The target is the nucleoid-associated protein THC_1489 from Caldimicrobium: MQLPKELQKLFKEVQRMQKKMEETTKALEEKTVTVQVGGGMVKVTANGRQEILAIEVEEELLKPEEREMLQDLIVAGVNEALKKVKVMMEEEMAKITGGLALPPGFKLPGF

The starting binder is an antibody Fv: VH: QVQLVQSGSEVKKPGASVTVSCKASGYTDNGYYIHWVRQAPGQGLEWIGWIFFYNGRTNYGQKFEDRVSMTRETSISTAYMELRSLRSDDTAVYYCLTIRYGKGTRFAYWGQGTLVTVSS VL: DIQMTQSPSTLSASVGDRVTITCRASQTIDDRLAWYQQKPGKAPNILIYKGSNLQNGVPARFSGGGSGTEFTLTISGLQPDDFATYYCQQYYNSSLTFGQGTKVEIK

Numbering is sequential along each chain. Binder residues carry a VH or VL label, and unlabelled residues belong to the target. None of these binders has been made or tested, so all structures and outcomes are predictions.

The site has three parts. A helical face presents Met69, Leu73 and Ala76 among the acidic Glu68, Asp72 and Glu80. Nearby, a turn at Gly38 and Gly39 exposes backbone between Val37 and Met41. VH covers most of these two parts, while VL meets a highly charged stretch from Glu58 to Glu66.

## Mutant 1

The mutations are VH Tyr54 to Asp and VH Tyr101 to Phe. The first tyrosine rests on Ala76 and hydrogen-bonds to Asn79. The second pairs its backbone with Gly39 and touches Met41, Glu58 and Glu60.

Predicted binding is reduced, so the starting design remains the current lead. The binder shifts, VH Asp54 keeps only Ala76, and VH Phe101 has no stable partner. Trading the Asn79 bond for a negative charge beside an acidic helix may contribute.

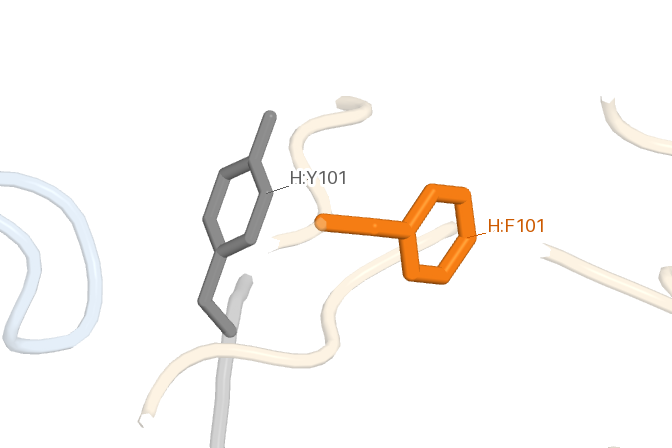
VH Tyr101 to Phe, with the old binder laid onto the new pose, the old side chain gray and the new orange; target residues, blue elsewhere, are too distant to appear. Each close-up shows one of several predicted models, with close polar atoms joined by dashes; some don't hold up in repeat predictions, and the text doesn't count them.

## Mutant 2

VH Asp29 to Leu removes a charge lying against the like-charged Glu80, and VH Trp50 to Val removes a ring from Met69.

The calculation strongly disfavors the pair and yields no reliable placement of the binder. Valine may be too short to cover Met69, though neither mutation is tested alone.

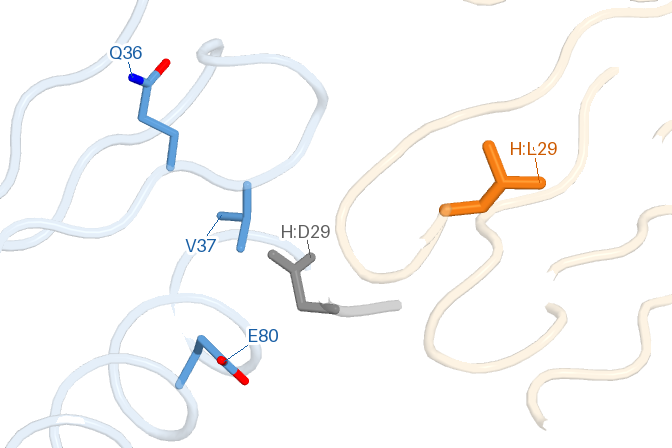
VH Asp29 to Leu, laid onto the earlier pose, with target Gln36, Val37 and Glu80.

## Mutant 3

This mutant combines VH Arg100 to Gly with VL Asn93 to Tyr. The arginine lies against Gly39, while the asparagine only grazes Glu65 and Glu66.

It outperforms in silico and becomes the current lead. VL Tyr93 settles against Lys63 and Glu65, VH Gly100 just brushes Gly39, and VL Arg32 no longer sits near the like-charged Lys63. The ring plausibly helps by covering the carbon stems of two charged side chains.

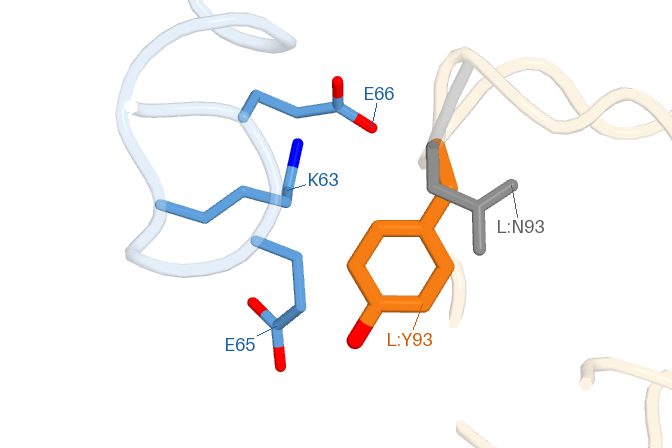
VL Asn93 to Tyr, with target Lys63, Glu65 and Glu66.

## Mutant 4

VH Trp50 to Tyr changes the ring on Met69, and VH Lys103 to Pro alters a CDR-H3 residue with no lasting target contact.

Predicted binding is improved, and both mutations carry forward. VH Tyr50 still covers Met69, VH Pro103 stays off the target, and VH Tyr33 loses Met41. These contacts do not explain the gain, although proline might steady the loop.

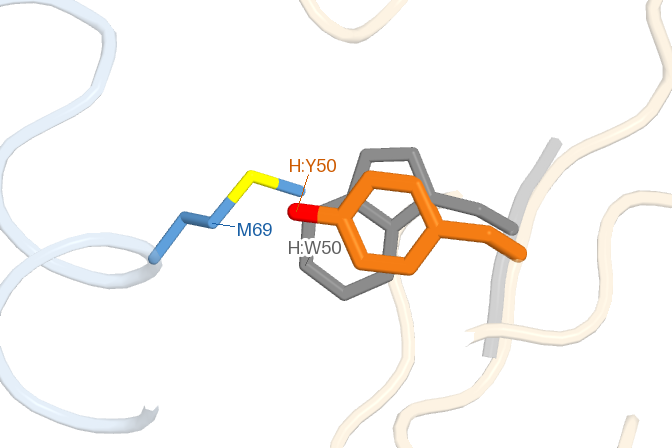
VH Trp50 to Tyr, with target Met69.

## Mutant 5

The mutations are VL Ile29 to Val, VL Tyr92 to Gly, VL Tyr93 to Asn and VL Ser94 to Arg. The isoleucine has no regular target partner. Both tyrosines cover Lys63, the first also bonding to it through backbone and the second reaching Glu65. The serine bonds to Glu66 and touches Met69.

The mutant comes out behind in the prediction. VL Arg94 forms a salt bridge with Glu66, but the pose moves and both tyrosine positions release Lys63. One ion pair apparently cannot replace that packing.

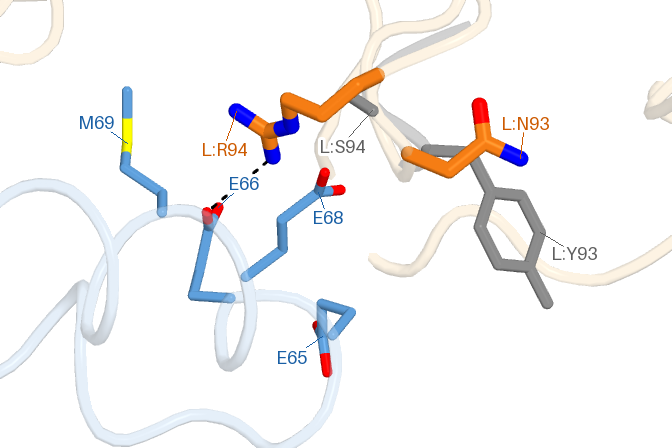
VL Ser94 to Arg and VL Tyr93 to Asn, with the old binder laid onto the new pose near target Glu65, Glu66, Glu68 and Met69.

## Mutant 6

VH Gly31 to Asp and VH Tyr101 to Asn change the backbone partners of Gly38 and Gly39, respectively. They come with VH Tyr33 to Phe, over Met69 and Leu73, and VH Tyr54 to Glu, at Ala76 and Asn79.

Predicted binding is greatly reduced. VH Phe33 keeps its packing and adds Met41, but VH Glu54 disengages and VH Asn101 only skims Gly39. VH Asp31 retains the backbone bond while approaching Glu80. Charge repulsion and lost contacts probably both matter.

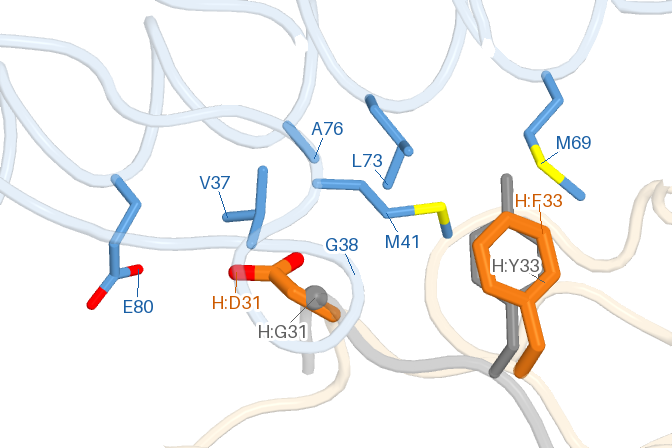
VH Tyr33 to Phe and VH Gly31 to Asp, with target residues including Gly38, Met41, Met69, Leu73 and Glu80.

## Mutant 7

At the helix, VH Tyr33 to Trp enlarges the ring on Met69 and Leu73, and VH Asn55 to Tyr replaces a hydrogen-bond partner of Asp72. VH Gly100 to Glu, near Gly39, and VL Tyr92 to Arg, on Lys63, complete the set.

The mutant underperforms badly in silico. Both new rings bond to Asp72 and VL Arg92 pairs with Glu65, yet VH Glu100 finds no partner, the binder shifts, and the Gly38 backbone bond breaks. The larger side chains may not fit the original arrangement.

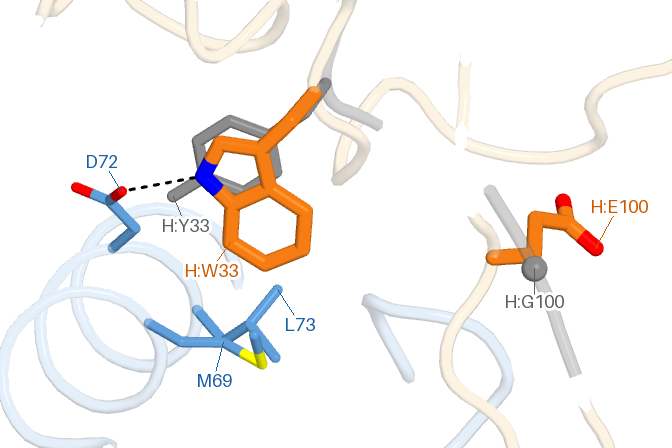
VH Tyr33 to Trp and VH Gly100 to Glu, with the old binder laid onto the new pose near target Met69, Asp72 and Leu73.

## Mutant 8

VH Thr28 to Ile accompanies VL Tyr92 to Arg. The threonine scarcely reaches Glu80 and Lys84, whereas the tyrosine holds Lys63 through packing and a backbone hydrogen bond.

This pair falls far behind in the prediction. VH Ile28 makes no stable contact. VL Arg92 bonds to the backbone of Glu60 but lies against Lys63, so repulsion between positive charges is a likely cost.

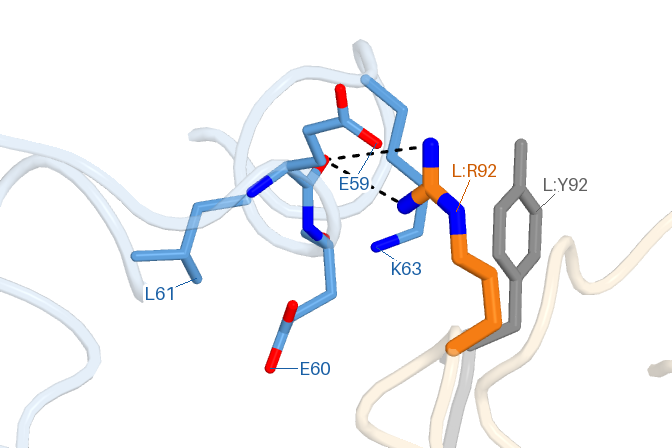
VL Tyr92 to Arg, with target Glu59, Glu60, Leu61 and Lys63.

## Mutant 9

The set is VH Gly31 to Lys, VH Phe52 to Leu, VH Tyr54 to Thr and VL Tyr91 to Phe. The glycine bonds to Gly38, and the phenylalanine spans Asp72, Leu73 and Ala76. VH Tyr54 meets Ala76 and Asn79, and VL Tyr91 grazes Glu60.

The mutant is heavily disfavored by the calculation, and its pose is too uncertain to interpret. Removing two rings from the helix may be responsible, as may crowding the turn with lysine.

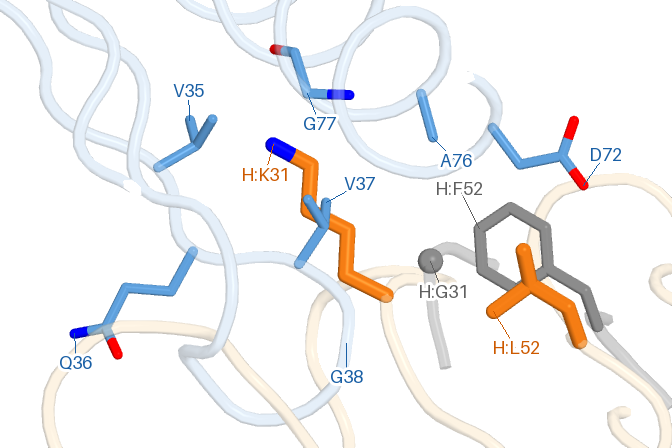
VH Phe52 to Leu and VH Gly31 to Lys, laid onto the earlier pose, with target residues including Val37, Gly38, Asp72 and Ala76.

## Mutant 10

VH Asn30 to Asp changes a residue without a steady target partner. VH Tyr101 to Phe changes one that, in the current lead, covers Gly39 and Gly40 and bonds to Glu60 and the Gly39 backbone.

Predicted binding is essentially unchanged, and neither mutation is kept. VH Asp30 stays unengaged and VH Phe101 only brushes Gly39, which suggests that the tyrosine's contacts bring little net benefit.

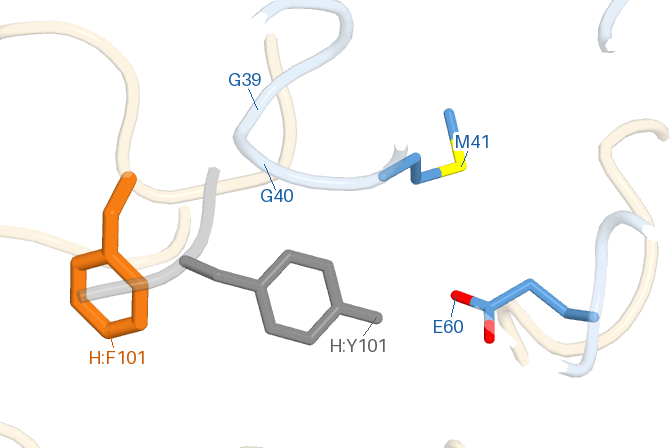
VH Tyr101 to Phe, with target Gly39, Gly40, Met41 and Glu60.

## Mutant 11

VH Gly100 to Glu adds an acid where glycine skims Gly39, and VL Tyr93 to Asn takes the ring off Lys63 and Glu65.

The mutant underperforms in silico. Neither new residue holds the target, and VH Tyr33 leaves Leu73 as the pose moves. This fits a useful role for VL Tyr93, though the added charge may also hurt.

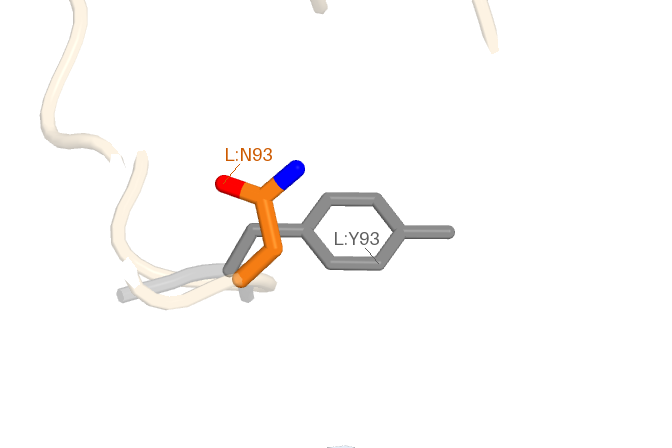
VL Tyr93 to Asn, with the old binder laid onto the new pose and no target residue near enough to draw.

## Mutant 12

VH Asp29 to Ser removes the charge against Glu80, while VH Gly100 to Pro constrains a position lightly touching Gly39.

The prediction is about level, and the current lead stays. VH Ser29 still touches Glu80, and VH Pro100 has no lasting contact. Relieving this repulsion seems to offer little, unless the proline offsets it.

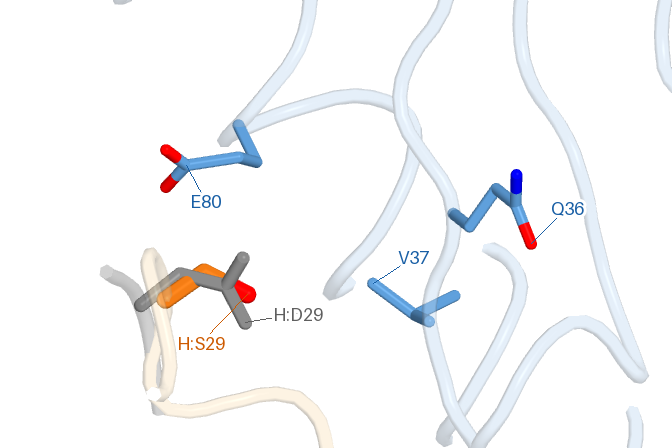
VH Asp29 to Ser, with target Gln36, Val37 and Glu80.

## Mutant 13

Here VH Arg57 to His joins VL Ser94 to Arg. The original arginine forms salt bridges with Glu68 and Asp72, and the serine bonds to Glu66 through both backbone and side chain.

Predicted binding is reduced. VH His57 hydrogen-bonds to Asp72 but forms neither bridge. VL Arg94 touches Glu66 and Met69 but keeps only the backbone bond. Histidine, shorter and mostly neutral, is probably a poorer match for the two acids.

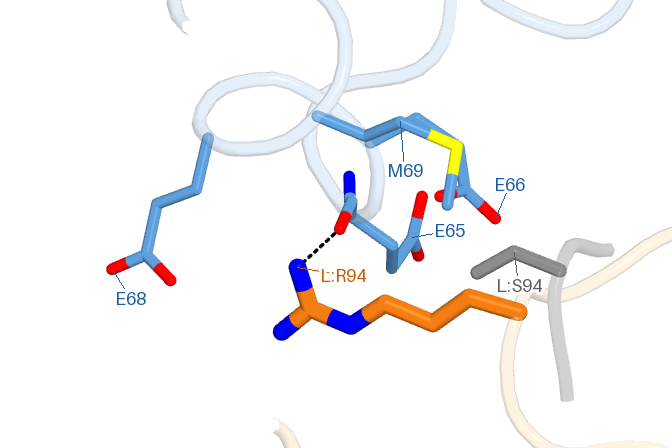
VL Ser94 to Arg, with target Glu65, Glu66, Glu68 and Met69.

## Mutant 14

VH Gly31 to Asp adds a side chain to the backbone partner of Gly38. VH Tyr54 to Phe removes the hydroxyl from the residue meeting Ala76 and Asn79.

The calculation disfavors this mutant by a wide margin. VH Asp31 keeps the backbone bond and touches Val37, while VH Phe54 keeps Ala76 but loses Asn79. The cost could come from that missing hydrogen bond, from pressing a charge against valine, or from both.

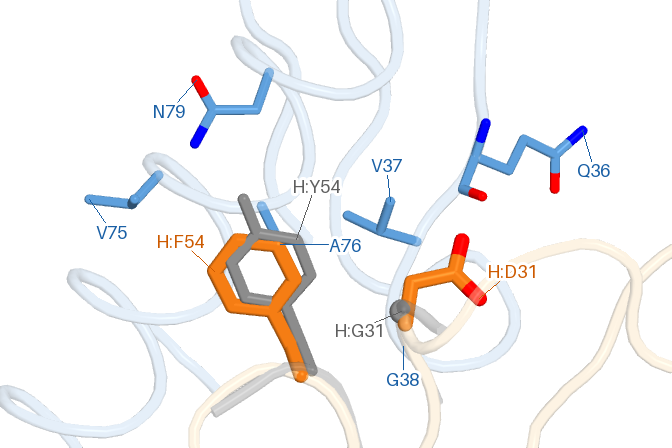
VH Gly31 to Asp and VH Tyr54 to Phe, with target residues including Val37, Gly38, Ala76 and Asn79.

## Mutant 15

The mutations are VH Gly31 to Ala, VH Phe53 to Ile, VH Ile99 to Met and VH Tyr101 to Phe. The glycine bonds to Gly38, and the tyrosine to Gly39 and Glu60. VH Ile99 just reaches the turn, and VH Phe53 has no stable target contact.

The mutant comes out ahead in the prediction and becomes the current lead. VH Ala31 keeps the backbone bond and adds Val37, VH Met99 lies across Gly38, Gly39 and Met41, and VH Tyr33 regains Met41. VH Ile53 stays unengaged, and VH Phe101 only grazes Gly39. Closer nonpolar packing around the turn is the likely benefit, though no single mutation can be credited.

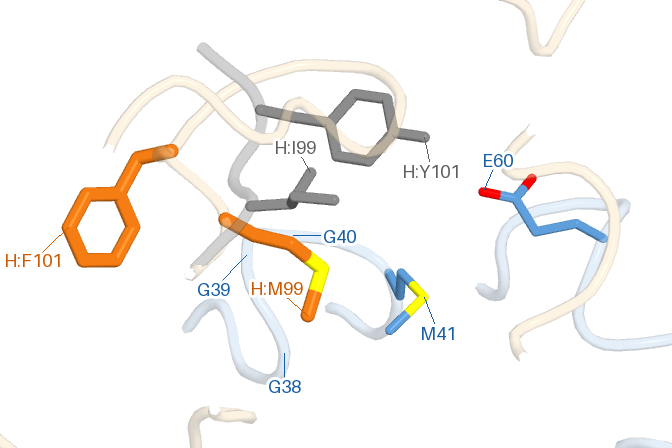
VH Tyr101 to Phe and VH Ile99 to Met, with target Gly38, Gly39, Gly40, Met41 and Glu60.

## The resulting design

Mutant 15 is the best overall, with predicted binding greatly improved over the start. It also carries the mutations of mutants 3 and 4.

Its sequence is: VH: QVQLVQSGSEVKKPGASVTVSCKASGYTDNAYYIHWVRQAPGQGLEWIGYIFIYNGRTNYGQKFEDRVSMTRETSISTAYMELRSLRSDDTAVYYCLTMGFGPGTRFAYWGQGTLVTVSS VL: DIQMTQSPSTLSASVGDRVTITCRASQTIDDRLAWYQQKPGKAPNILIYKGSNLQNGVPARFSGGGSGTEFTLTISGLQPDDFATYYCQQYYYSSLTFGQGTKVEIK

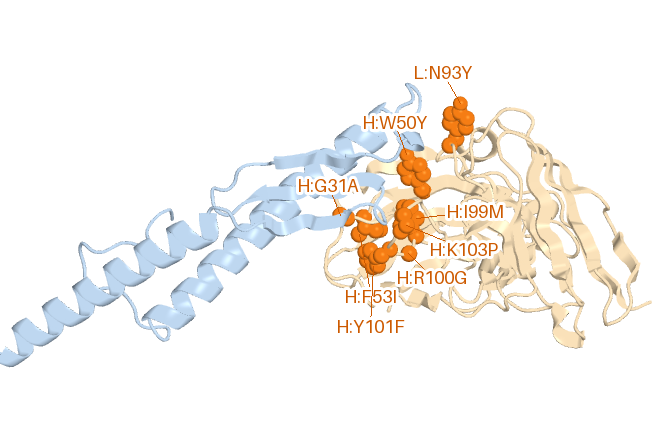
The final complex, with the target pale blue, the binder pale orange and side chains that differ from the start as orange spheres.

## What the target wants

On the helix, the predictions favor aromatic cover of Met69, Leu73 and Ala76 by VH Tyr33, VH Tyr50, VH Phe52 and VH Tyr54. Polar partners border that patch: VH Tyr54 for Asn79, VH Asn55 for Asp72, and the long, positive VH Arg57 for Glu68 and Asp72.

At the turn, they favor a small, uncharged residue at VH 31 that keeps the Gly38 backbone bond, and a flexible nonpolar one at VH 99. Along the charged stretch, they favor tyrosines at VL 92 and VL 93 over Lys63 and Glu65, and serine at VL 94 for Glu66. VL Arg32, never varied, pairs with Glu58 and Glu60.

Mutants fall behind in the calculation when they put acids at VH 31, VH 54 or VH 100, put arginine at VL 92 or VL 94, or strip rings from the helix or Lys63. Because every mutant combines mutations, these preferences for individual positions remain inferences.